The target was a PqqD family protein from Nocardioides. The site lay across its β-strands, their adjoining loops and a neighboring helical surface, where hydrophobic side chains were bordered by acidic ones.

Target sequence: MSWETGVIQRQPGVVEAPFDEVLVVLNEDLDYLGLDEVGQRIWEILDEPRTLDAVVGTLLDEYDVERADCERDVTAFLDALAEHKLVARA

Starting antibody Fv: VH: EVQLVQSGAEVKKPGESLRISCKGSGYIFSRSAIEWVRQMPGKGLEWMGDIIPYNSKTNYSPSFQGHVTISADKSISTAYLQWSSLKASDTAMYYCARGLEGIPGTFAYWGQGTLVTVSS VL: DIVMTQTPLSLPVTPGEPASISCKSSQSLNLAPGVPPFLTWYLQKPGQSPQLLIYWGSYRASGVPDRFSGSGSGTDFTLKISRVEAEDVGVYYCQNSRRKSITFGQGTKLEIK

In silico complex, binder last:
């Protein structure tokens, strides 16, 4: 899925369940992902609709990573969330 | 405290029907997937399938699709595993399990097991 | 189906010594960075139901001693016991924890020699 246009937003009805250092996010059909520290930060950034550039920009300010690597990793993460019906492009 | 209590051991003949049960307590039963696992004598663990009690949605392992029926009665917090016609190869220990926080996949709570013996 | 292959299948150890069990999956259990792998470890002690040890590759379940650690990613995973105790005897299983495709390894029987 291309995330370069539009905004990324959480699907309605997704709930969160914390487990120690992991956050589980799941929909009504129990499609779910467990999120580690970085995944949780990206999910937190999406508490409001965001463009891909805004998500990446926020992470570049917070982590010592290259932009190209960050974009690739965020894109893969968003693809995984969308596959599990946890986010969409609006 | 979360508990899964299974029905007692069964001795059956080939061709007979059987339904075994798994009663959950200590948590909201309808919101947790219940998993079924087979362990043949001296063998490893095999996932059979699961059910989400609030909507009765089931998933089956391809190896068990059409061979068993998984169901639930959320009014009495109970899941079931059922055969319409048992075979000798169905002799095994059967476990129910509940996932971590009720999500499928990571089995944090296990029943005590139900031994099913099918012999002529 | 995702095939889970454990080695060794039998593991005799001397008490106090380390133990290591390998688990390989036929497909990657990682979907993306930021998403822990769908890999779980269980111990089945003699005569008991299985018990959860490690979930999502490396997270210890509540009450599991810190001598147990899980590591790995992709298709290659390892369970380590830093110092084996008599109570650790039993069969260890790795599991692909992805919903609808759940599979287990063959088991590794850990014994005191």
């Amino acid at each position: 899925m291309s995330w370069e246009t539009g905004v990324i937003q959480r699907q309605p009805g997704v709930v969160e369940a914390p487990f120690d250092e992991v956050l589980v996010v799941l929909n009504e059909d129990l499609d779910y992902l467990g999120l580690d520290e970085v995944g949780q930060r990206i999910w937190e950034i999406l508490d409001e609709p965001r463009t891909l550039d805004a998500v990446v920009g926020t992470l570049l300010d917070e982590y010592d990573v290259e932009r190209a690597d960050c974009e690739r990793d965020v894109t893969a993460f968003l693809d995984a969330l969308a596959e599990h019906k946890l986010v969409a492009r609006a | 405290e979360v508990q899964l209590v299974q029905s007692g051991a069964e001795v059956k003949k080939p061709g007979e029907s059987l339904r075994i049960s798994c009663k959950g307590s200590g948590y909201i039963f309808s919101r947790s997937a219940i998993e079924w696992v087979r362990q043949m004598p001296g063998k490893g663990l095999e996932w059979m399938g699961d059910i989400i009690p609030y909507n009765s949605k089931t998933n089956y392992s391809p190896s068990f699709q059409g061979h068993v029926t998984i169901s639930a009665d959320k009014s009495i917090s109970t899941a079931y595993l059922q055969w319409s016609s048992l075979k000798a190869s169905d002799t095994a220990m059967y476990y129910c399990a509940r996932g971590l926080e009720g999500i499928p996949g990571t089995f944090a709570y296990w029943g005590q097991g139900t031994l099913v013996t099918v012999s002529s | 189906d995702i095939v889970m292959t454990q080695t060794p299948l039998s593991l005799p150890v001397t008490p106090g010594e380390p133990a290591s069990i390998s688990c390989k999956s036929s497909q990657s259990l990682n979907l993306a960075p930021g998403v822990p792998p769908f890999l779980t470890w269980y111990l089945q002690k003699p005569g008991q139901s299985p018990q959860l040890l490690i979930y999502w590759g490396s997270y210890r379940a509540s009450g599991v001693p810190d001598r147990f650690s899980g590591s790995g990613s992709g298709t290659d995973f390892t369970l380590k016991i830093s110092r084996v105790e008599a109570e650790d005897v039993g069969v260890y299983y790795c599991q692909n924890s992805r919903r609808k495709s759940i599979t287990f390894g063959q088991g590794t029987k850990l014994e005191i020699k």

Binder residues are marked HC (heavy chain) or LC (light chain) and numbered sequentially along each chain. Every structure and every reported effect on binding was a computational prediction, not an experimental measurement.

At the start, CDR-H3 lay over target F19, V24, L30 and Y32, while CDR-L1 reached from target L33 and D36 to the helix bearing F77. Each variant was made from the best design so far, called the parent.

## Variant 1

HC E101→P was strongly disfavored by the calculation. The glutamate, in CDR-H3, had rested against target F19, and with proline the complex could not be modelled reliably. Proline restricts the backbone and removes its amide hydrogen, so it may have distorted the loop.

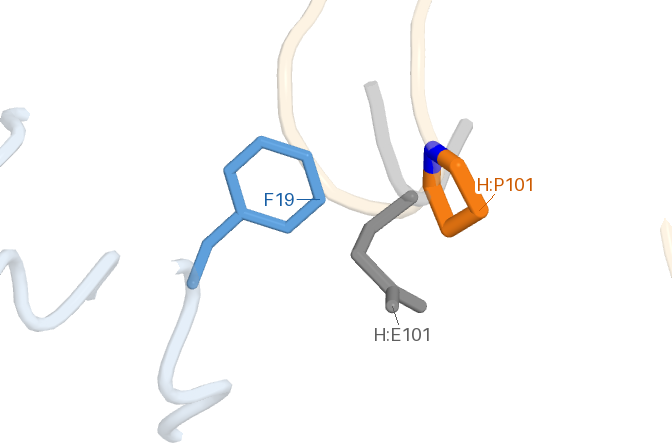
HC E101→P is shown beside target F19, with the old side chain gray, the new one orange and the target in blue. Only one of the repeated predictions is pictured each time, with dashes for its possible hydrogen bonds; a bond that most other predictions lack is treated as absent in the text.

## Variant 2

The calculation strongly disfavored LC G34→D/V35→W/R99→Y. In CDR-L1, LC G34 had made a main-chain hydrogen bond with target D36, and LC V35 had nestled against target L33 and F77. LC R99, in CDR-L3, had only grazed target D29 and L30. No dependable binding mode emerged. Either an acid beside target D36 or a bulky indole in the valine's place could have been responsible.

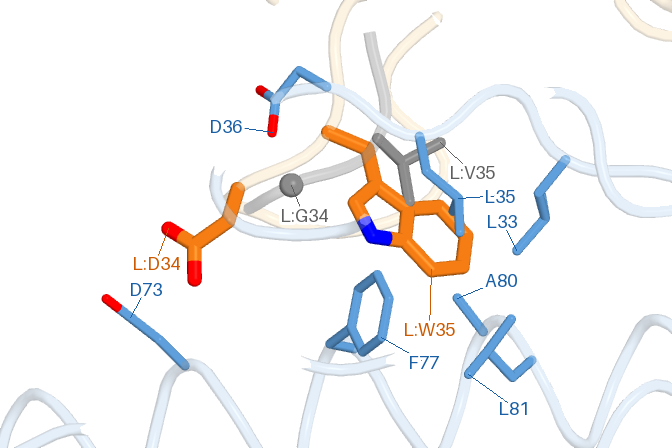
LC V35→W and G34→D are laid onto the parent's pose near target L33, D36 and F77.

## Variant 3

HC I103→L with LC G34→N/Y59→F was also heavily disfavored. The CDR-H3 isoleucine had contacted target V24 and Y32, the glycine had bonded to target D36, and the CDR-L2 tyrosine had covered target V22. Although the leucine and phenylalanine were conservative replacements, the antibody's placement became uncertain, and no one change could be blamed.

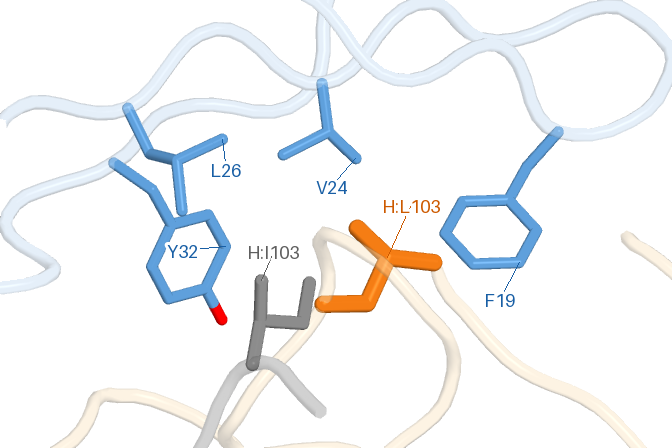
HC I103→L is superposed on the parent's pose among target F19, V24, L26 and Y32.

## Variant 4

HC L100→R was neither favored nor disfavored. Arginine kept this CDR-H3 position against target F19 and added a salt bridge to target D20, while LC W56 gained contact with target Y32. The cost of desolvating the charges may have offset the new ion pair. The parent kept its leucine.

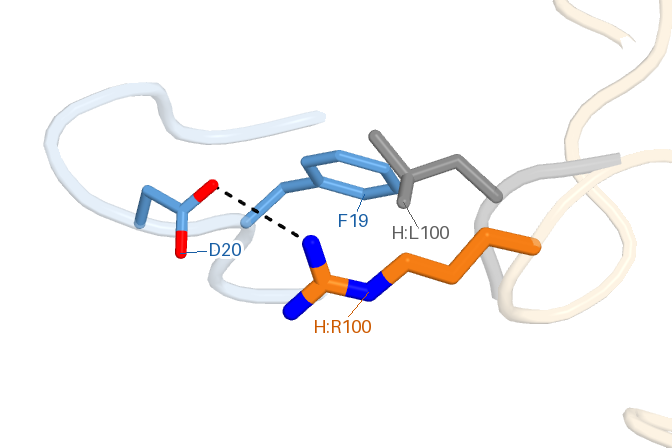
HC L100→R is shown with target F19 and D20.

## Variant 5

LC Y59→R was disfavored by a wide margin. The tyrosine had lain against target V22, and arginine left no trustworthy model of the complex. A positive charge might seem suited to an acidic target, but this spot apparently preferred an uncharged ring covering the valine.

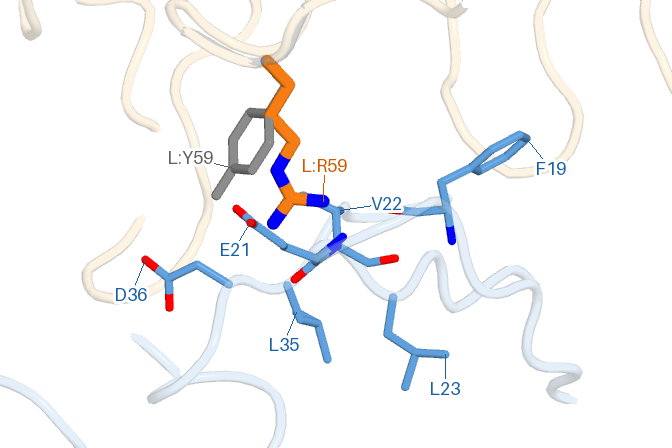
LC Y59→R is laid onto the parent's pose near target E21, V22 and D36.

## Variant 6

The calculation heavily disfavored HC P104→V with LC F38→V/S97→Q. HC P104 had touched target L30 and made a backbone hydrogen bond to target Y32. LC F38 had covered target Y32 and L33, and LC S97 had just reached the same tyrosine. The variant had no well-defined placement, perhaps because CDR-H3, L1 and L3 were all disturbed around that ring.

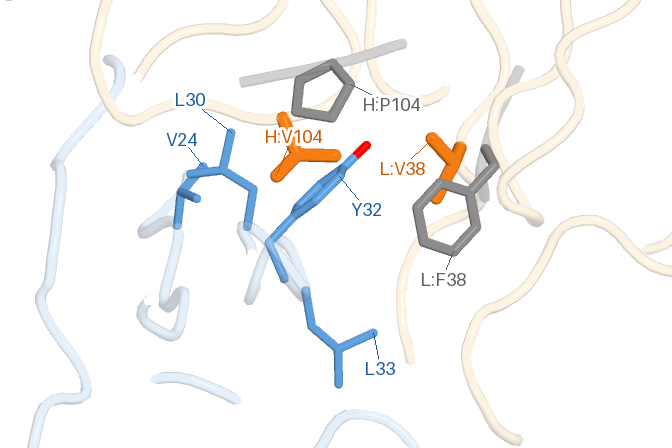
HC P104→V and LC F38→V are overlaid on the parent's pose with target V24, L30, Y32 and L33.

## Variant 7

LC P36→D was favored by the calculation and became the parent. The CDR-L1 proline had leaned on target L35 and D36. Aspartate lay against target G34 and D36 and formed a main-chain hydrogen bond with that glycine. Target Y32 also gained packing from LC W56 and a backbone hydrogen bond from LC S97. Replacing proline frees an amide to pair with a strand, which probably outweighed putting a negative charge near target D36.

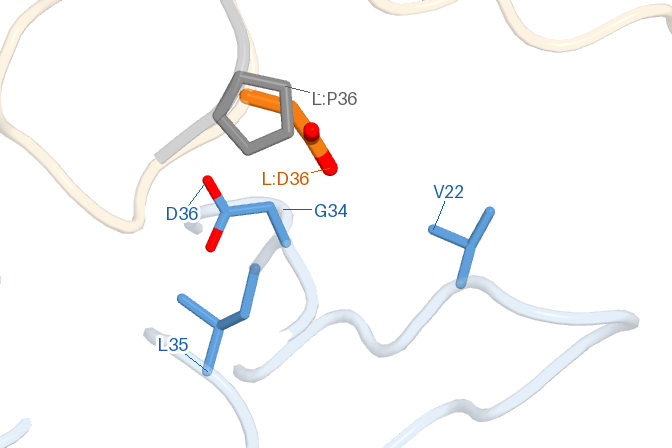
LC P36→D is shown with target V22, G34, L35 and D36.

## Variant 8

HC P104→S with LC S97→G/R99→D was strongly disfavored. In the parent, the proline had packed against target L30 and Y32, both it and the serine had hydrogen-bonded to that tyrosine, and the arginine had bonded to the backbone of target D29. None of the replacements held a consistent contact, and the antibody shifted. Lost packing, looser loops and charge repulsion were all plausible causes.

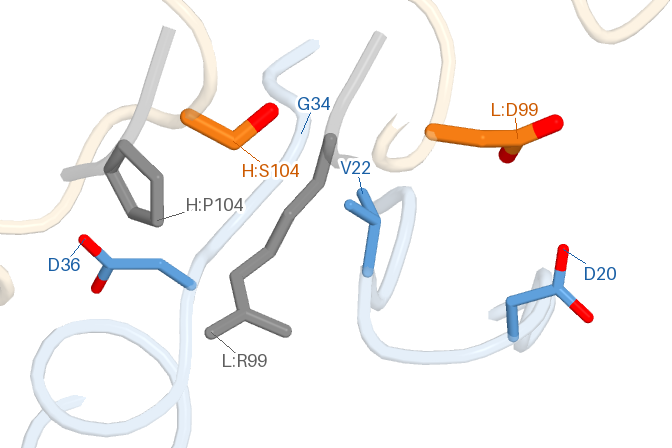
HC P104→S and LC R99→D are shown with the parent laid onto the new pose, alongside target D20, V22, G34 and D36.

## Variant 9

The calculation was essentially indifferent to HC L100→F, which was not kept. Phenylalanine met target F19 as leucine had, and LC R99 picked up contact with target D31. With leucine, arginine and phenylalanine faring alike, the position seemed to need little beyond some surface to set against that ring.

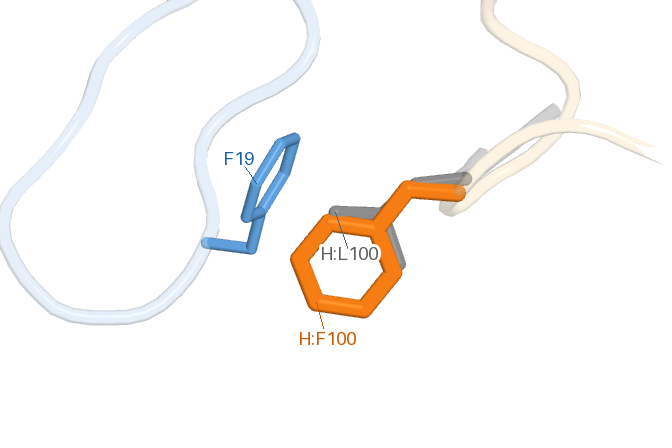
HC L100→F is shown next to target F19.

## Variant 10

HC Y54→D with LC G34→P/Y55→F was sharply disfavored. HC Y54, in CDR-H2, had no lasting contact in this parent, whereas LC G34 bonded to target D36 and the framework residue LC Y55 lay against target F19 and V22. The variant could not be placed reliably. Proline cannot adopt many of glycine's conformations, which made it a reasonable suspect, though it was not tested alone.

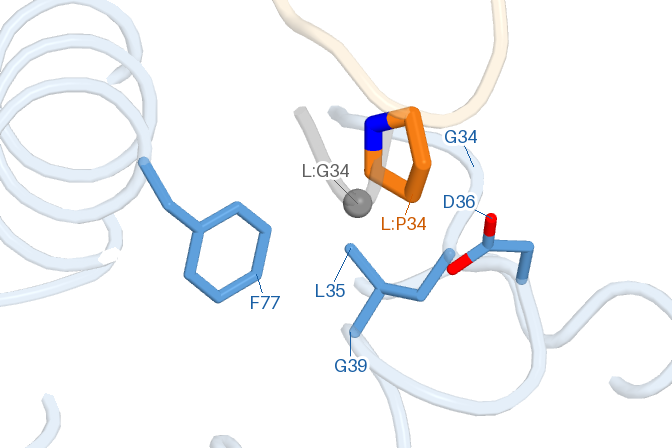
LC G34→P is shown near target L35, D36, G39 and F77.

## Variant 11

The calculation favored HC I103→N, and the change was carried forward. Isoleucine had spanned target F19, V24 and Y32, while asparagine touched only F19. The backbone hydrogen bond to target Y32 passed from HC P104 to HC G105, HC K57 reached target D29, and LC D36 met target V22. Meanwhile HC E101 and LC W56 left target F19. The benefit may have come from this resettling around a polar side chain, since the residue itself packed less.

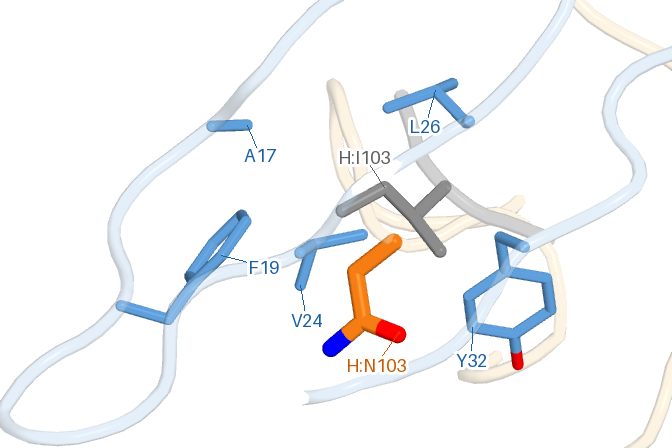
HC I103→N is shown among target A17, F19, V24, L26 and Y32.

## Variant 12

LC S97→P was strongly disfavored. The backbone hydrogen bond from this CDR-L3 position to target Y32 survived, so the contacts did not explain the result. Strain within the loop was one possibility.

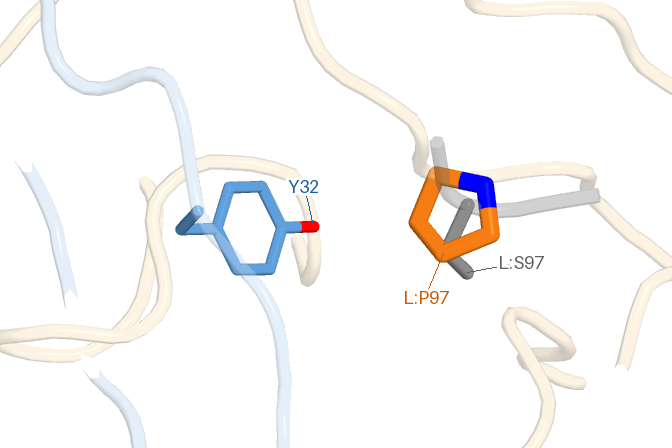
LC S97→P is shown beside target Y32.

## Variant 13

HC P104→F, too, was heavily disfavored by the calculation. The proline had fitted against target L30 and Y32, and phenylalanine gave no convincing complex. Together with the earlier valine and serine variants, this isolated change suggested that proline's compact, rigid ring mattered more than hydrophobicity alone.

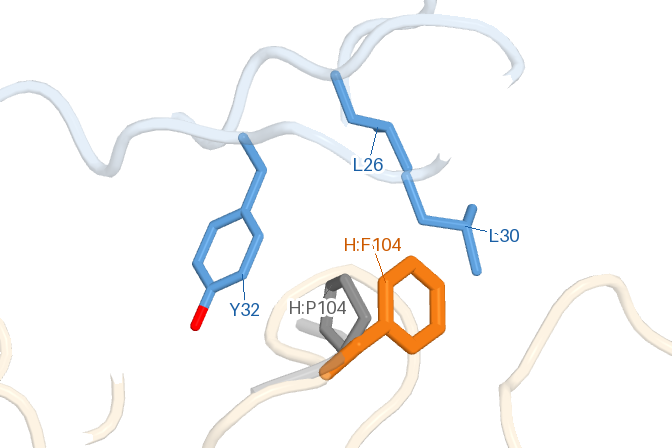
HC P104→F is shown with target L26, L30 and Y32.

## Variant 14

The calculation disfavored LC G34→M. Methionine preserved the main-chain bond with target D36 and added packing against target D36, V38, I42, D73 and F77. HC N103 gained a hydrogen bond to target Y32 and LC P33 met target A76, while LC D36 lost its packing against target D36. Since every variant replacing this glycine lost ground, its backbone freedom or small size was probably worth more than extra contact.

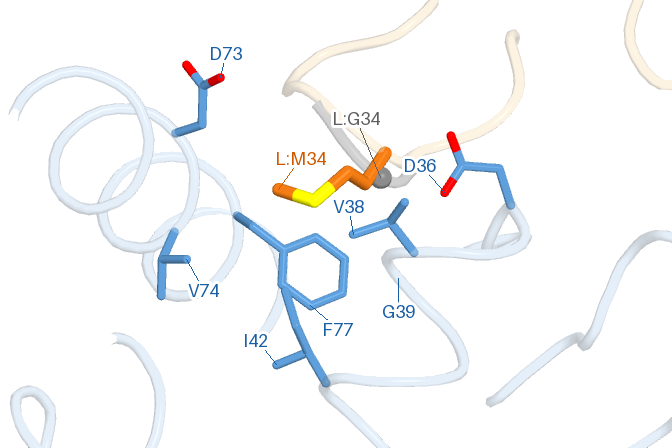
LC G34→M is shown among target D36, V38, I42, D73 and F77.

## Variant 15

HC T106→S was disfavored. Both residues, in CDR-H3, only brushed target Y32, and the variant even gained hydrogen bonds from HC N103 to that tyrosine and from LC R99 to the backbone of target L30. The contacts offered no explanation, though threonine's methyl group may have helped shape the loop.

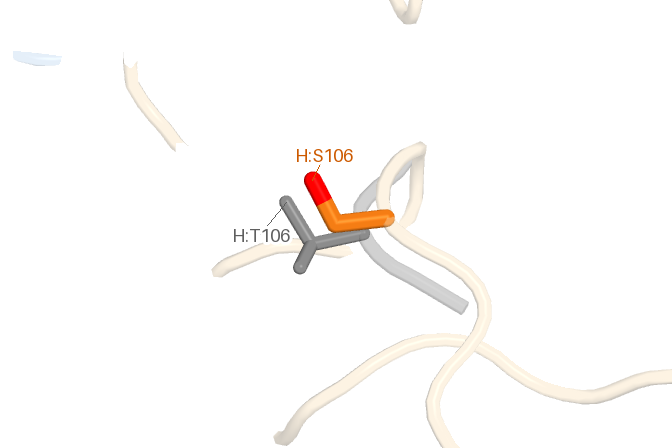
HC T106→S is shown with no target residue near enough to draw.

## Variant 16

HC R31→D/S32→F with LC D36→L was favored by the calculation and retained. HC R31 had skimmed target L30, and neither new CDR-H1 residue made a persistent contact. LC L36 kept the main-chain bond with target G34 and packed against target V22, G34 and L35, giving up the aspartate's contacts with target D36. HC N103 traded packing against target F19 for a hydrogen bond to target Y32, and LC Y55 and Y59 lost contact with target D20. Leucine plausibly suited this nonpolar patch beside an acid better than aspartate had, but its contribution was not isolated.

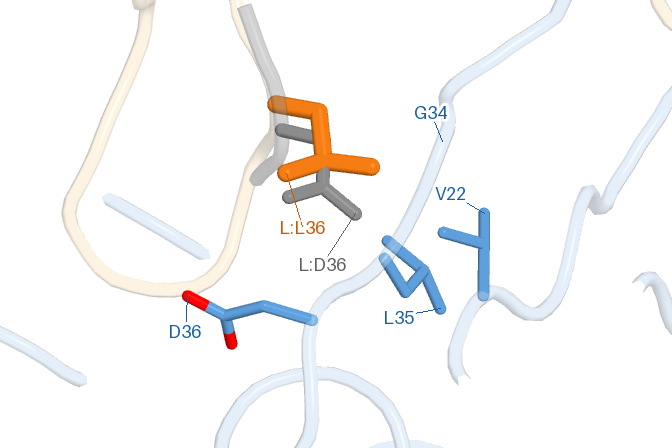
LC D36→L is shown with target V22, G34, L35 and D36.

## The resulting design

Variant 16 was the best design overall, with predicted binding far better than at the start. It carried HC R31→D/S32→F/I103→N and LC P36→L.

Final sequence: VH: EVQLVQSGAEVKKPGESLRISCKGSGYIFSDFAIEWVRQMPGKGLEWMGDIIPYNSKTNYSPSFQGHVTISADKSISTAYLQWSSLKASDTAMYYCARGLEGNPGTFAYWGQGTLVTVSS VL: DIVMTQTPLSLPVTPGEPASISCKSSQSLNLAPGVLPFLTWYLQKPGQSPQLLIYWGSYRASGVPDRFSGSGSGTDFTLKISRVEAEDVGVYYCQNSRRKSITFGQGTKLEIK

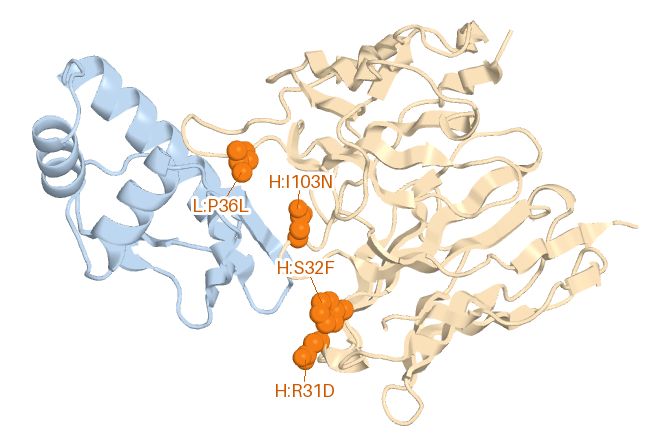
The whole final complex is shown with the target pale blue, the binder pale orange and the side chains that differ from the start as orange spheres.

In the confidently modelled final complex, HC N103, P104 and G105 and LC F38, S97 and R99 surrounded target Y32. The predictions favored asparagine over isoleucine at HC 103, along with keeping proline at HC 104, threonine at HC 106 and serine at LC 97. In CDR-L1, they favored glycine at LC 34 and a residue at LC 36 whose backbone could pair with target G34, ultimately leucine. Hydrophobic packing came from LC V35 against target L33 and F77, and from LC Y59 against target V22. Salt bridges joined HC K57, LC R98 and LC K100 to target D29, E83 and D31, respectively, although those positions were never varied.

The predictions tolerated different large side chains at HC 100. They argued against proline at HC 101 or LC 97, a bulky ring at HC 104, arginine at LC 59, and any of the tested replacements for LC G34, even one that added packing.